The target is an SCP-2 sterol transfer family protein from Micromonosporaceae.

Target sequence: MSEVTTRFFHSLGERAPELLPRRIHGTMRFDLQRGTEISYWFIAMRHGNMVVSQDQRDADCVVHVSEALFDRFTTGEANVISAMIRTECVLDGDIPLLMMFRRFFPAAPDAIDPRRMVRERQSR

Starting nanobody, numbered sequentially along the chain: DVQLVESGGGLVQPGGSLRLSCAASESIVSKWSMAWYRQGPGEQRELVAVIFSNGIINYADSVKGRFTISRDNAKNMVYLLMSNLRPEDTAVYYCNRYGNSPWGQGTQVTVSS

Structure prediction before any mutation:
């Protein structure tokens, strides 16, 4: 099991007050494949809180992806939407719930920084 | 309230063919990866085939080239066409949302001379 992946999931509860809108309710599960094994990460989202567990519980949205690719989502080296379009991961069920969850993934390393855009305007 | 009903099982001779059907309740086949599993006597349930929600299909090595999974989203149906059947294919076959509840009762396939 990847240490980066474990840290990501264990950080969600403390990050939820800032990133998860209070009206969002639902459950997600990430099925992370490593060779012939699958690790399950279950997430319940309610009232601005997230509760995480490592069991195969039914969820409203399930994401199927390799653990290696998921690690890259957690570092910003890969984007979950781009991976879905390239058929590198599969989204089952309530896809809008994943769209909200994307806030917890970091931006790409060379993503446009709004502060940088402001500075460029000011120098002119 | 997802419900899954498997049908189309029966007795067949080695080398024969069967087509299994899975009727799913409302609109889940288009939104979920769907799979067939089987469980032989005294064995654990094993994945036979999966058709992912994005359309990719995978088979267990033991059935590659002999079985074909398909789905009809409009009818909310999943199928398993089994060809060149062998005695070791004898099992109860289950259709499922790729390992999520619920599980149906399954349909028995028996391959025997």

All structures and binding outcomes here are computed predictions, not measurements.

The binding prediction for the nanobody mutations Ser53Tyr and Ile56Asn together is a large loss. In the baseline, which is the starting design, Ser53 in CDR2 hydrogen-bonds to target Asp92 and the backbone of target Leu91, while Ile56 only grazes target Thr87. The variant has no reliable modelled pose. Ser53 has more contact to lose, but this pair alone cannot separate the two effects.

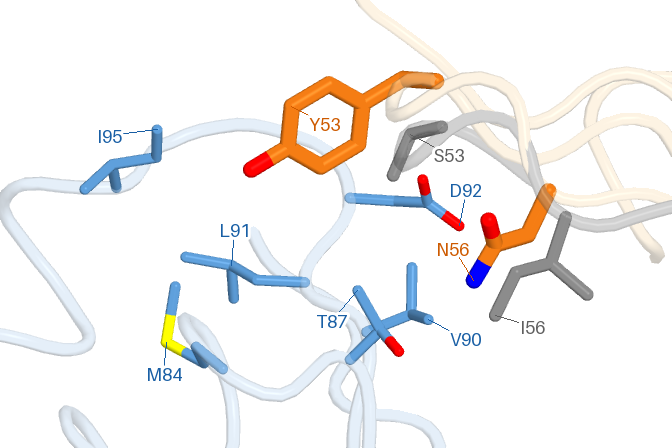
Ser53Tyr and Ile56Asn near target Thr87, Leu91 and Asp92, with old side chains in gray, new ones in orange and target residues in blue. Only one of the repeated predictions is pictured each time, with dashes for its possible hydrogen bonds; the text counts only contacts that most of the models share.

Modelling of Ser53Tyr alone places it far below the baseline, again without a dependable pose. This mutation is therefore enough to produce a large loss. Tyrosine keeps a hydroxyl but carries it at the end of a long ring, probably too far out to reproduce serine's close bonds to target Leu91 and Asp92.

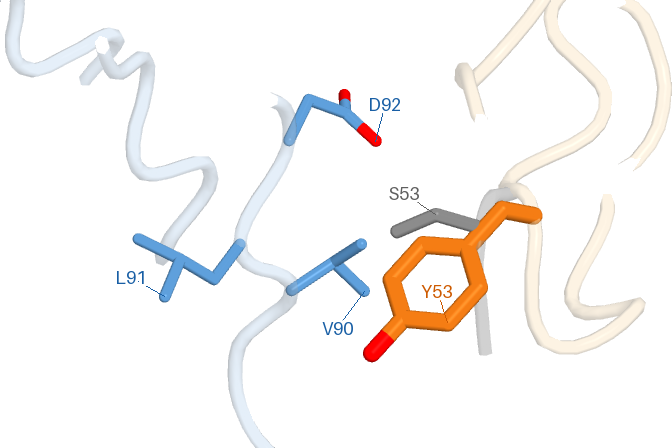
Ser53Tyr beside target Val90, Leu91 and Asp92.

With Gly99Tyr and Asn100His in CDR3, the predicted affinity for the target stays about where it was. Gly99 has a backbone hydrogen bond to target Gln56, whereas Tyr99 bonds through its backbone to target Arg29 and rests against target Ile38. Asn100 bonds to target Arg29, whereas His100 bonds to target Asp58 and lies against it and Ala59. The loop appears to trade one set of contacts for another of similar worth, and neither mutation is kept.

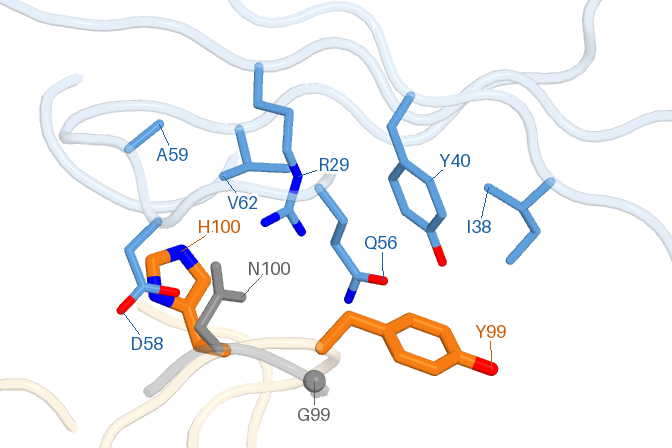
Gly99Tyr and Asn100His among target Arg29, Ile38, Gln56, Asp58 and Ala59.

The binder is next modified by Trp32Pro in CDR1, and its predicted affinity falls steeply. Trp32 lies across target Asp60, Val62, Asp92 and Gly93, and the proline variant cannot be placed with confidence. Proline offers much less surface and restricts the backbone, which may also disturb the hydrogen bonds made by the neighboring binder residues Lys31 and Ser33.

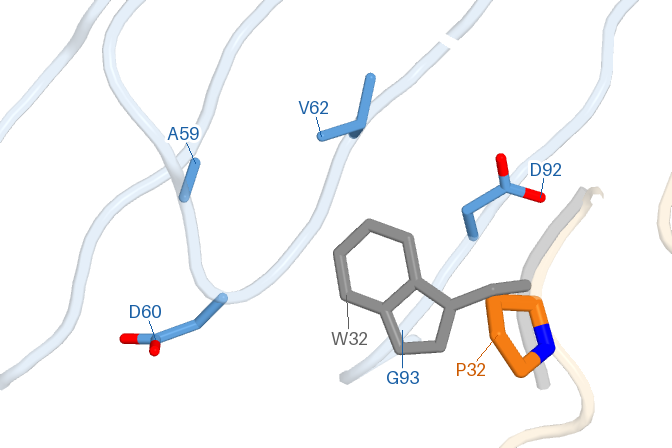
Trp32Pro laid onto the earlier design's pose, near target Asp60, Val62, Asp92 and Gly93.

The binder bearing Asn100Asp is predicted to stick to the target far worse than the baseline. Asn100 hydrogen-bonds to target Arg29, so an acid might seem a good way to gain a salt bridge, yet no convincing pose emerges. Target Asp58 is also close by. A plausible reading is that aspartate repels it while giving up the amide's ability to donate a hydrogen bond.

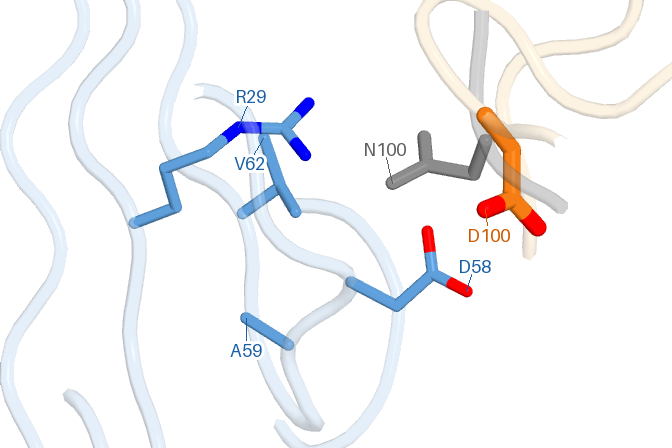
Asn100Asp laid onto the earlier design's pose, near target Arg29 and Asp58.

With Ser33Asn, computed binding comes out much weaker than for the baseline. Ser33 in CDR1 holds target Asp92 through both its backbone and its hydroxyl, and the variant's position on the target is left uncertain. Asparagine can donate hydrogen bonds too, but its longer side chain probably does not fit where the backbone already sits so close to the target.

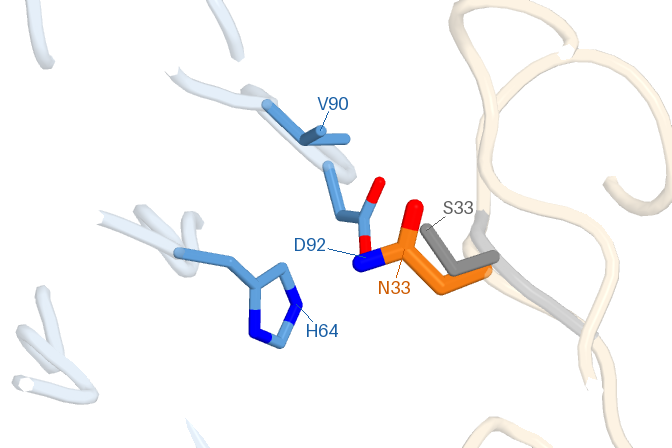
Ser33Asn laid onto the earlier design's pose, near target His64, Val90 and Asp92.

The binding prediction for Trp32Phe with Ser101Thr is a gain. Phe32 stays against target Asp92 and Gly93 but lacks the tryptophan's contacts with target Asp60 and Val62. Ser101 in CDR3 hydrogen-bonds to target Asp58, whereas Thr101 only brushes target Gln56. Both positions lose contacts, and the gains appear elsewhere: binder Arg97 forms a salt bridge with target Asp58, the backbone of binder Tyr98 bonds to target Arg29, and binder Asn54 meets target Val90. The nanobody seems to settle into a better fit, though neither mutation can be credited alone. Both are carried into the new baseline.

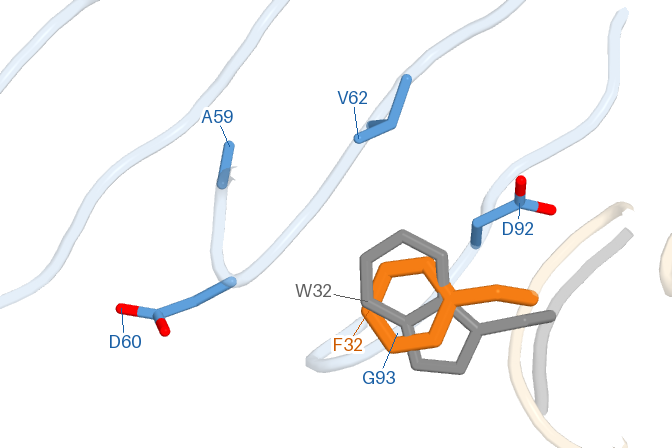
Trp32Phe near target Asp60, Val62, Asp92 and Gly93.

Modelling of Lys31Thr places it about level with the baseline. Lysine and threonine at this CDR1 position make the same backbone-to-backbone hydrogen bond with target Gly93. Because that bond does not use the side chain, losing the lysine's length and charge appears to matter little. The baseline keeps Lys31.

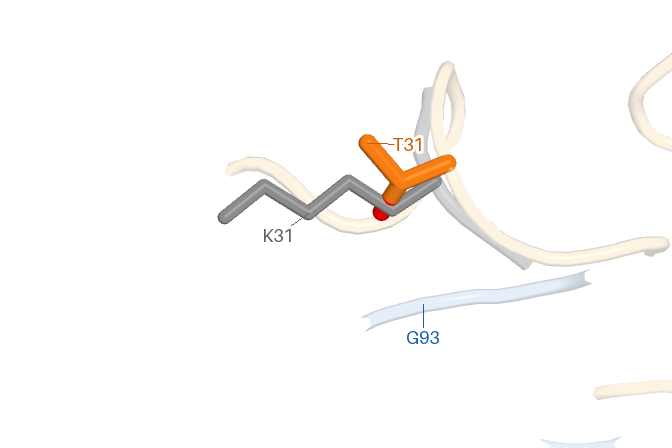
Lys31Thr beside target Gly93.

With Phe32Met and Ser53Asn, the predicted affinity drops sharply, and no trustworthy pose is found. Methionine replaces the flat ring that lies against target Asp92 and Gly93 with a flexible chain. Asparagine lengthens the side chain that bonds to target Leu91 and Asp92. Either could be responsible, since both alter the binder's hold on the same short stretch of the target.

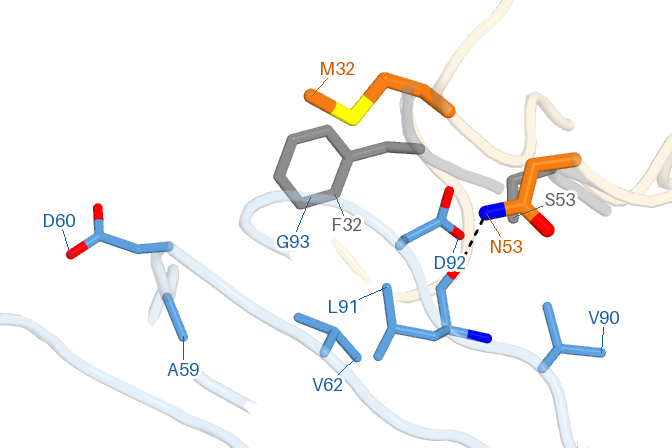
Phe32Met and Ser53Asn around target Leu91, Asp92 and Gly93.

The mutations Lys31Tyr and Tyr98Val are applied together, and predicted affinity falls. Tyr31 keeps the backbone bond to target Gly93. Val98 in CDR3, like the tyrosine it replaces, touches target His64 and bonds through its backbone to target Arg29. Elsewhere, binder Ile56 and Thr101 gain contact with target Thr87 and Gln56 respectively, while binder Phe52 loses contact with target His64. Thinner aromatic cover over that histidine may be the cost, but the contacts do not clearly explain the decline. The baseline is unchanged.

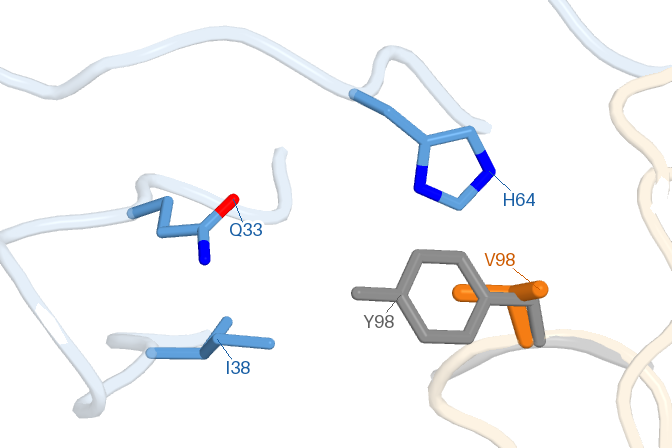
Tyr98Val near target Gln33, Ile38 and His64.

The binder bearing Gly99Val and Asn100Glu is expected to hold the target far less well than the baseline. In the baseline, the Gly99 backbone bonds to target Gln56, and Asn100 now bonds to both target Arg29 and Asp58. The variant yields no credible pose. Glutamate brings a negative charge near target Asp58, echoing Asn100Asp, and the branched valine may also strain a loop shape that glycine adopts easily.

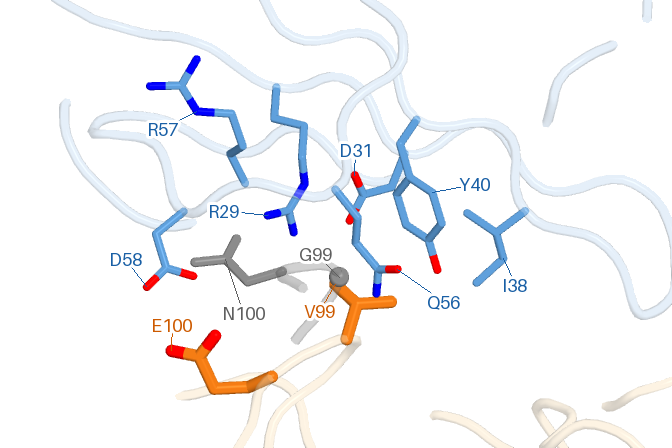
Gly99Val and Asn100Glu near target Arg29, Gln56 and Asp58.

With Ser33Asn and Tyr98Ala, predicted binding comes out far weaker than for the baseline, and the model cannot settle on a pose. Ser33Asn replaces the hydroxyl that bonds to target Asp92, and Tyr98Ala removes the ring next to target His64. Since Ser33Asn alone caused a large loss in the starting design, this variant says little about alanine at position 98.

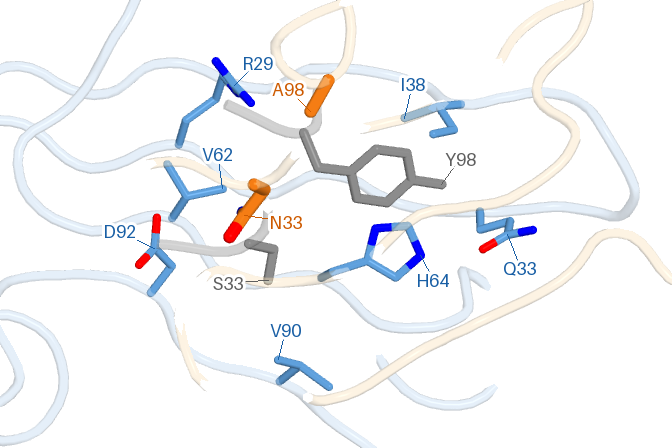
Ser33Asn and Tyr98Ala near target Arg29, His64 and Asp92.

The computed result for Phe32Tyr with Ser33Val is a heavy loss of binding, with no well-defined pose. Tyrosine adds a hydroxyl to the ring that rests on target Asp92 and Gly93. Valine takes away the hydroxyl that bonds to target Asp92 and puts a nonpolar branch beside that acid. The valine is the likelier cause on chemical grounds, but the two are not tested apart.

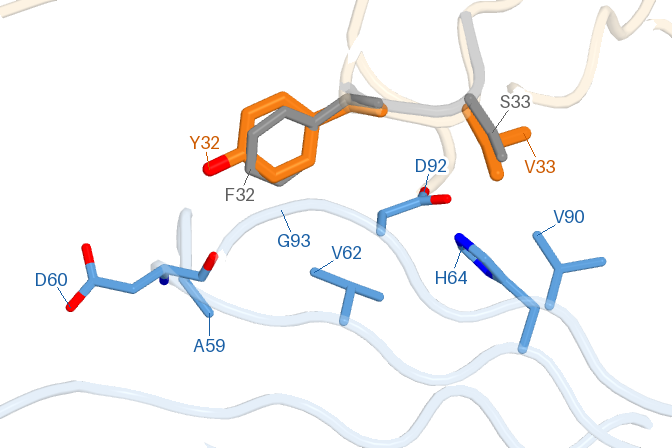
Phe32Tyr and Ser33Val laid onto the earlier design's pose, near target Asp60, Asp92 and Gly93.

Modelling of Ser53Arg puts it far beneath the baseline. Arginine could in principle pair with target Asp92, but the variant has no reliable pose in which to do so. Serine reaches both that acid and the backbone of target Leu91 from very close range. Taken with the tyrosine and asparagine variants, this suggests that small size matters more here than complementary charge.

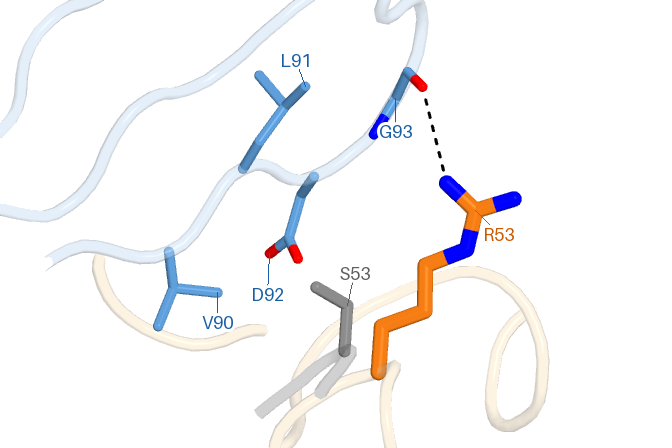
Ser53Arg near target Val90, Leu91, Asp92 and Gly93.

With Asn100Ser, the predicted affinity for the target rises. Ser100 keeps the hydrogen bonds to target Arg29 and Asp58, although it no longer presses against Asp58 as asparagine does. Next door, binder Thr101 now lies against target Gln56 and gains a backbone-to-backbone hydrogen bond with it. A hydroxyl can both accept from arginine and donate to aspartate, and the smaller side chain probably lets the loop sit closer to the target. Ser100 joins the baseline.

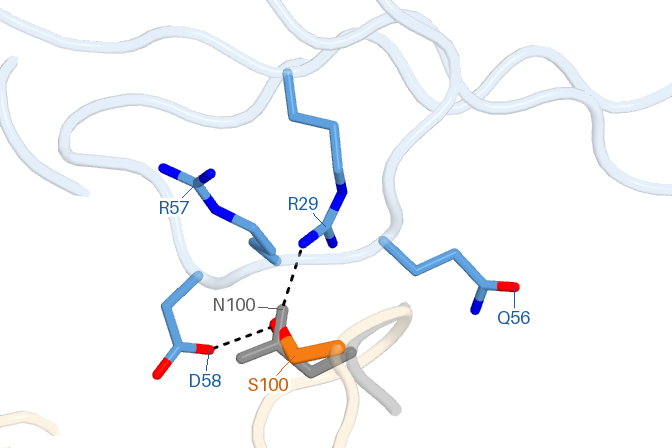
Asn100Ser among target Arg29, Gln56, Arg57 and Asp58.

The binder is then changed by Ser100His and Thr101Ser, and its predicted affinity falls a long way. No dependable pose remains to compare with the baseline, where Ser100 bridges target Arg29 and Asp58 and Thr101 bonds to the backbone of target Gln56. Histidine adds bulk, and serine lacks threonine's methyl group. His100 and Ser101 were tolerated together earlier, alongside Trp32 and Tyr99, so their effect seems to depend on the surrounding residues.

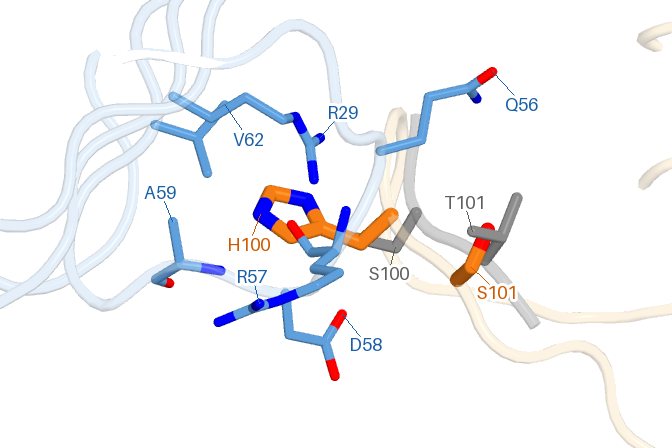
Ser100His and Thr101Ser laid onto the earlier design's pose, near target Arg29, Gln56 and Asp58.

The binder bearing Phe32Val and Phe52His is predicted to bind much more poorly than the baseline. Phe32 at this stage covers target Asp60, Asp92 and Gly93, while Val32 reaches only Asp92. Phe52 in CDR2 touches target His64 and Val90, while His52 retains only Val90. Both replacements are smaller, and the shrunken contact surface probably accounts for the loss, though the share of each is unknown.

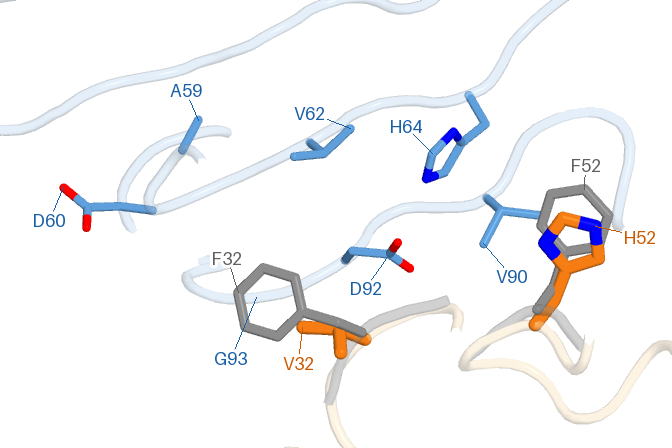
Phe32Val and Phe52His near target Asp60, His64, Val90, Asp92 and Gly93.

With Lys31Ile and Ser33Leu, modelled binding is far weaker than for the baseline, and the pose is uncertain. Lys31 meets target Gly93 through its backbone, a bond that survives with threonine and tyrosine. Suspicion therefore falls mainly on Leu33, which is bulky and has no side-chain group that can hydrogen-bond to target Asp92.

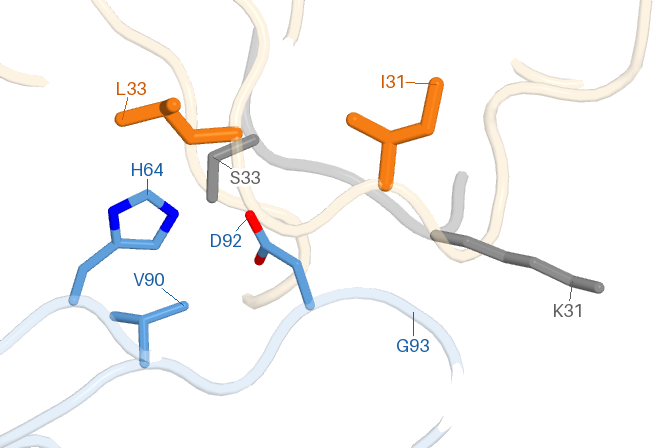
Lys31Ile and Ser33Leu laid onto the earlier design's pose, near target Asp92 and Gly93.

The binding prediction for Phe52Arg with Ser100Asn is a large loss. Arg52 keeps contact with target Val90 but loses target His64. Asn100 still bonds to target Arg29 and Asp58 and again presses on Asp58. Meanwhile, binder Thr101 loses its backbone-to-backbone bond with target Gln56, and binder Arg97 lies less snugly against target Asp58. Restoring asparagine appears to undo the earlier gain from serine, and a charged chain in place of the ring at position 52 probably adds to the cost.

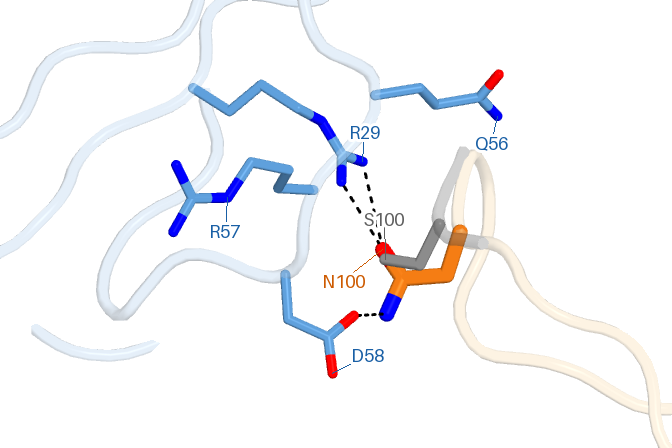
Ser100Asn among target Arg29, Gln56, Arg57 and Asp58.

The best design overall carries Trp32Phe, Asn100Ser and Ser101Thr. It is predicted to bind far better than the starting nanobody, and its interface is modelled with confidence.

Final sequence: DVQLVESGGGLVQPGGSLRLSCAASESIVSKFSMAWYRQGPGEQRELVAVIFSNGIINYADSVKGRFTISRDNAKNMVYLLMSNLRPEDTAVYYCNRYGSTPWGQGTQVTVSS

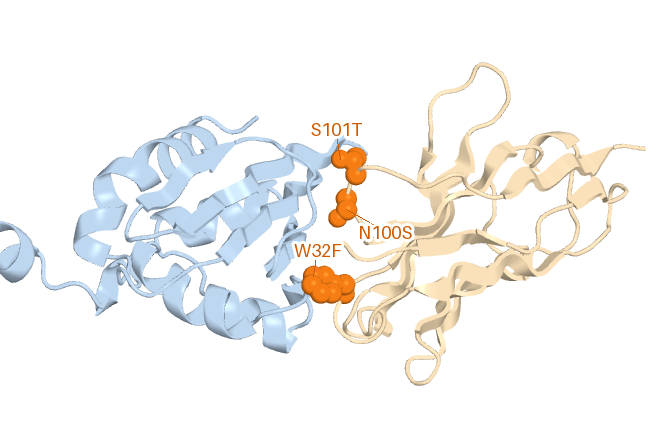
The whole final complex, with the target in pale blue, the binder in pale orange and the side chains that differ from the start as orange spheres.

Around target Leu91, Asp92 and Gly93, the predictions favor small hydroxyl side chains at binder positions 33 and 53. Both serines hydrogen-bond to target Asp92, and every variant that replaces either with something larger, whether polar, charged or nonpolar, is predicted to bind far worse. Binder position 31 contributes through its backbone and accepts threonine as readily as lysine.

The predictions also favor aromatic rings at binder positions 32, 52 and 98: Phe32 against target Asp60, Asp92 and Gly93, Phe52 over target His64 and Val90, and Tyr98 beside target His64. Proline at 32 is disfavored on its own. The other unfavorable replacements at these positions come in pairs, so the case against each is less certain.

At target Arg29, Gln56 and Asp58, the favored CDR3 has Arg97 for the salt bridge, backbone hydrogen bonds from Tyr98, Gly99 and Thr101, and a small side chain at position 100 that can both donate and accept, with serine the best tried. The predictions argue most against an acid at position 100 and against added bulk at positions 33 and 53, even when a nearby opposite charge on the target makes the mutation look attractive.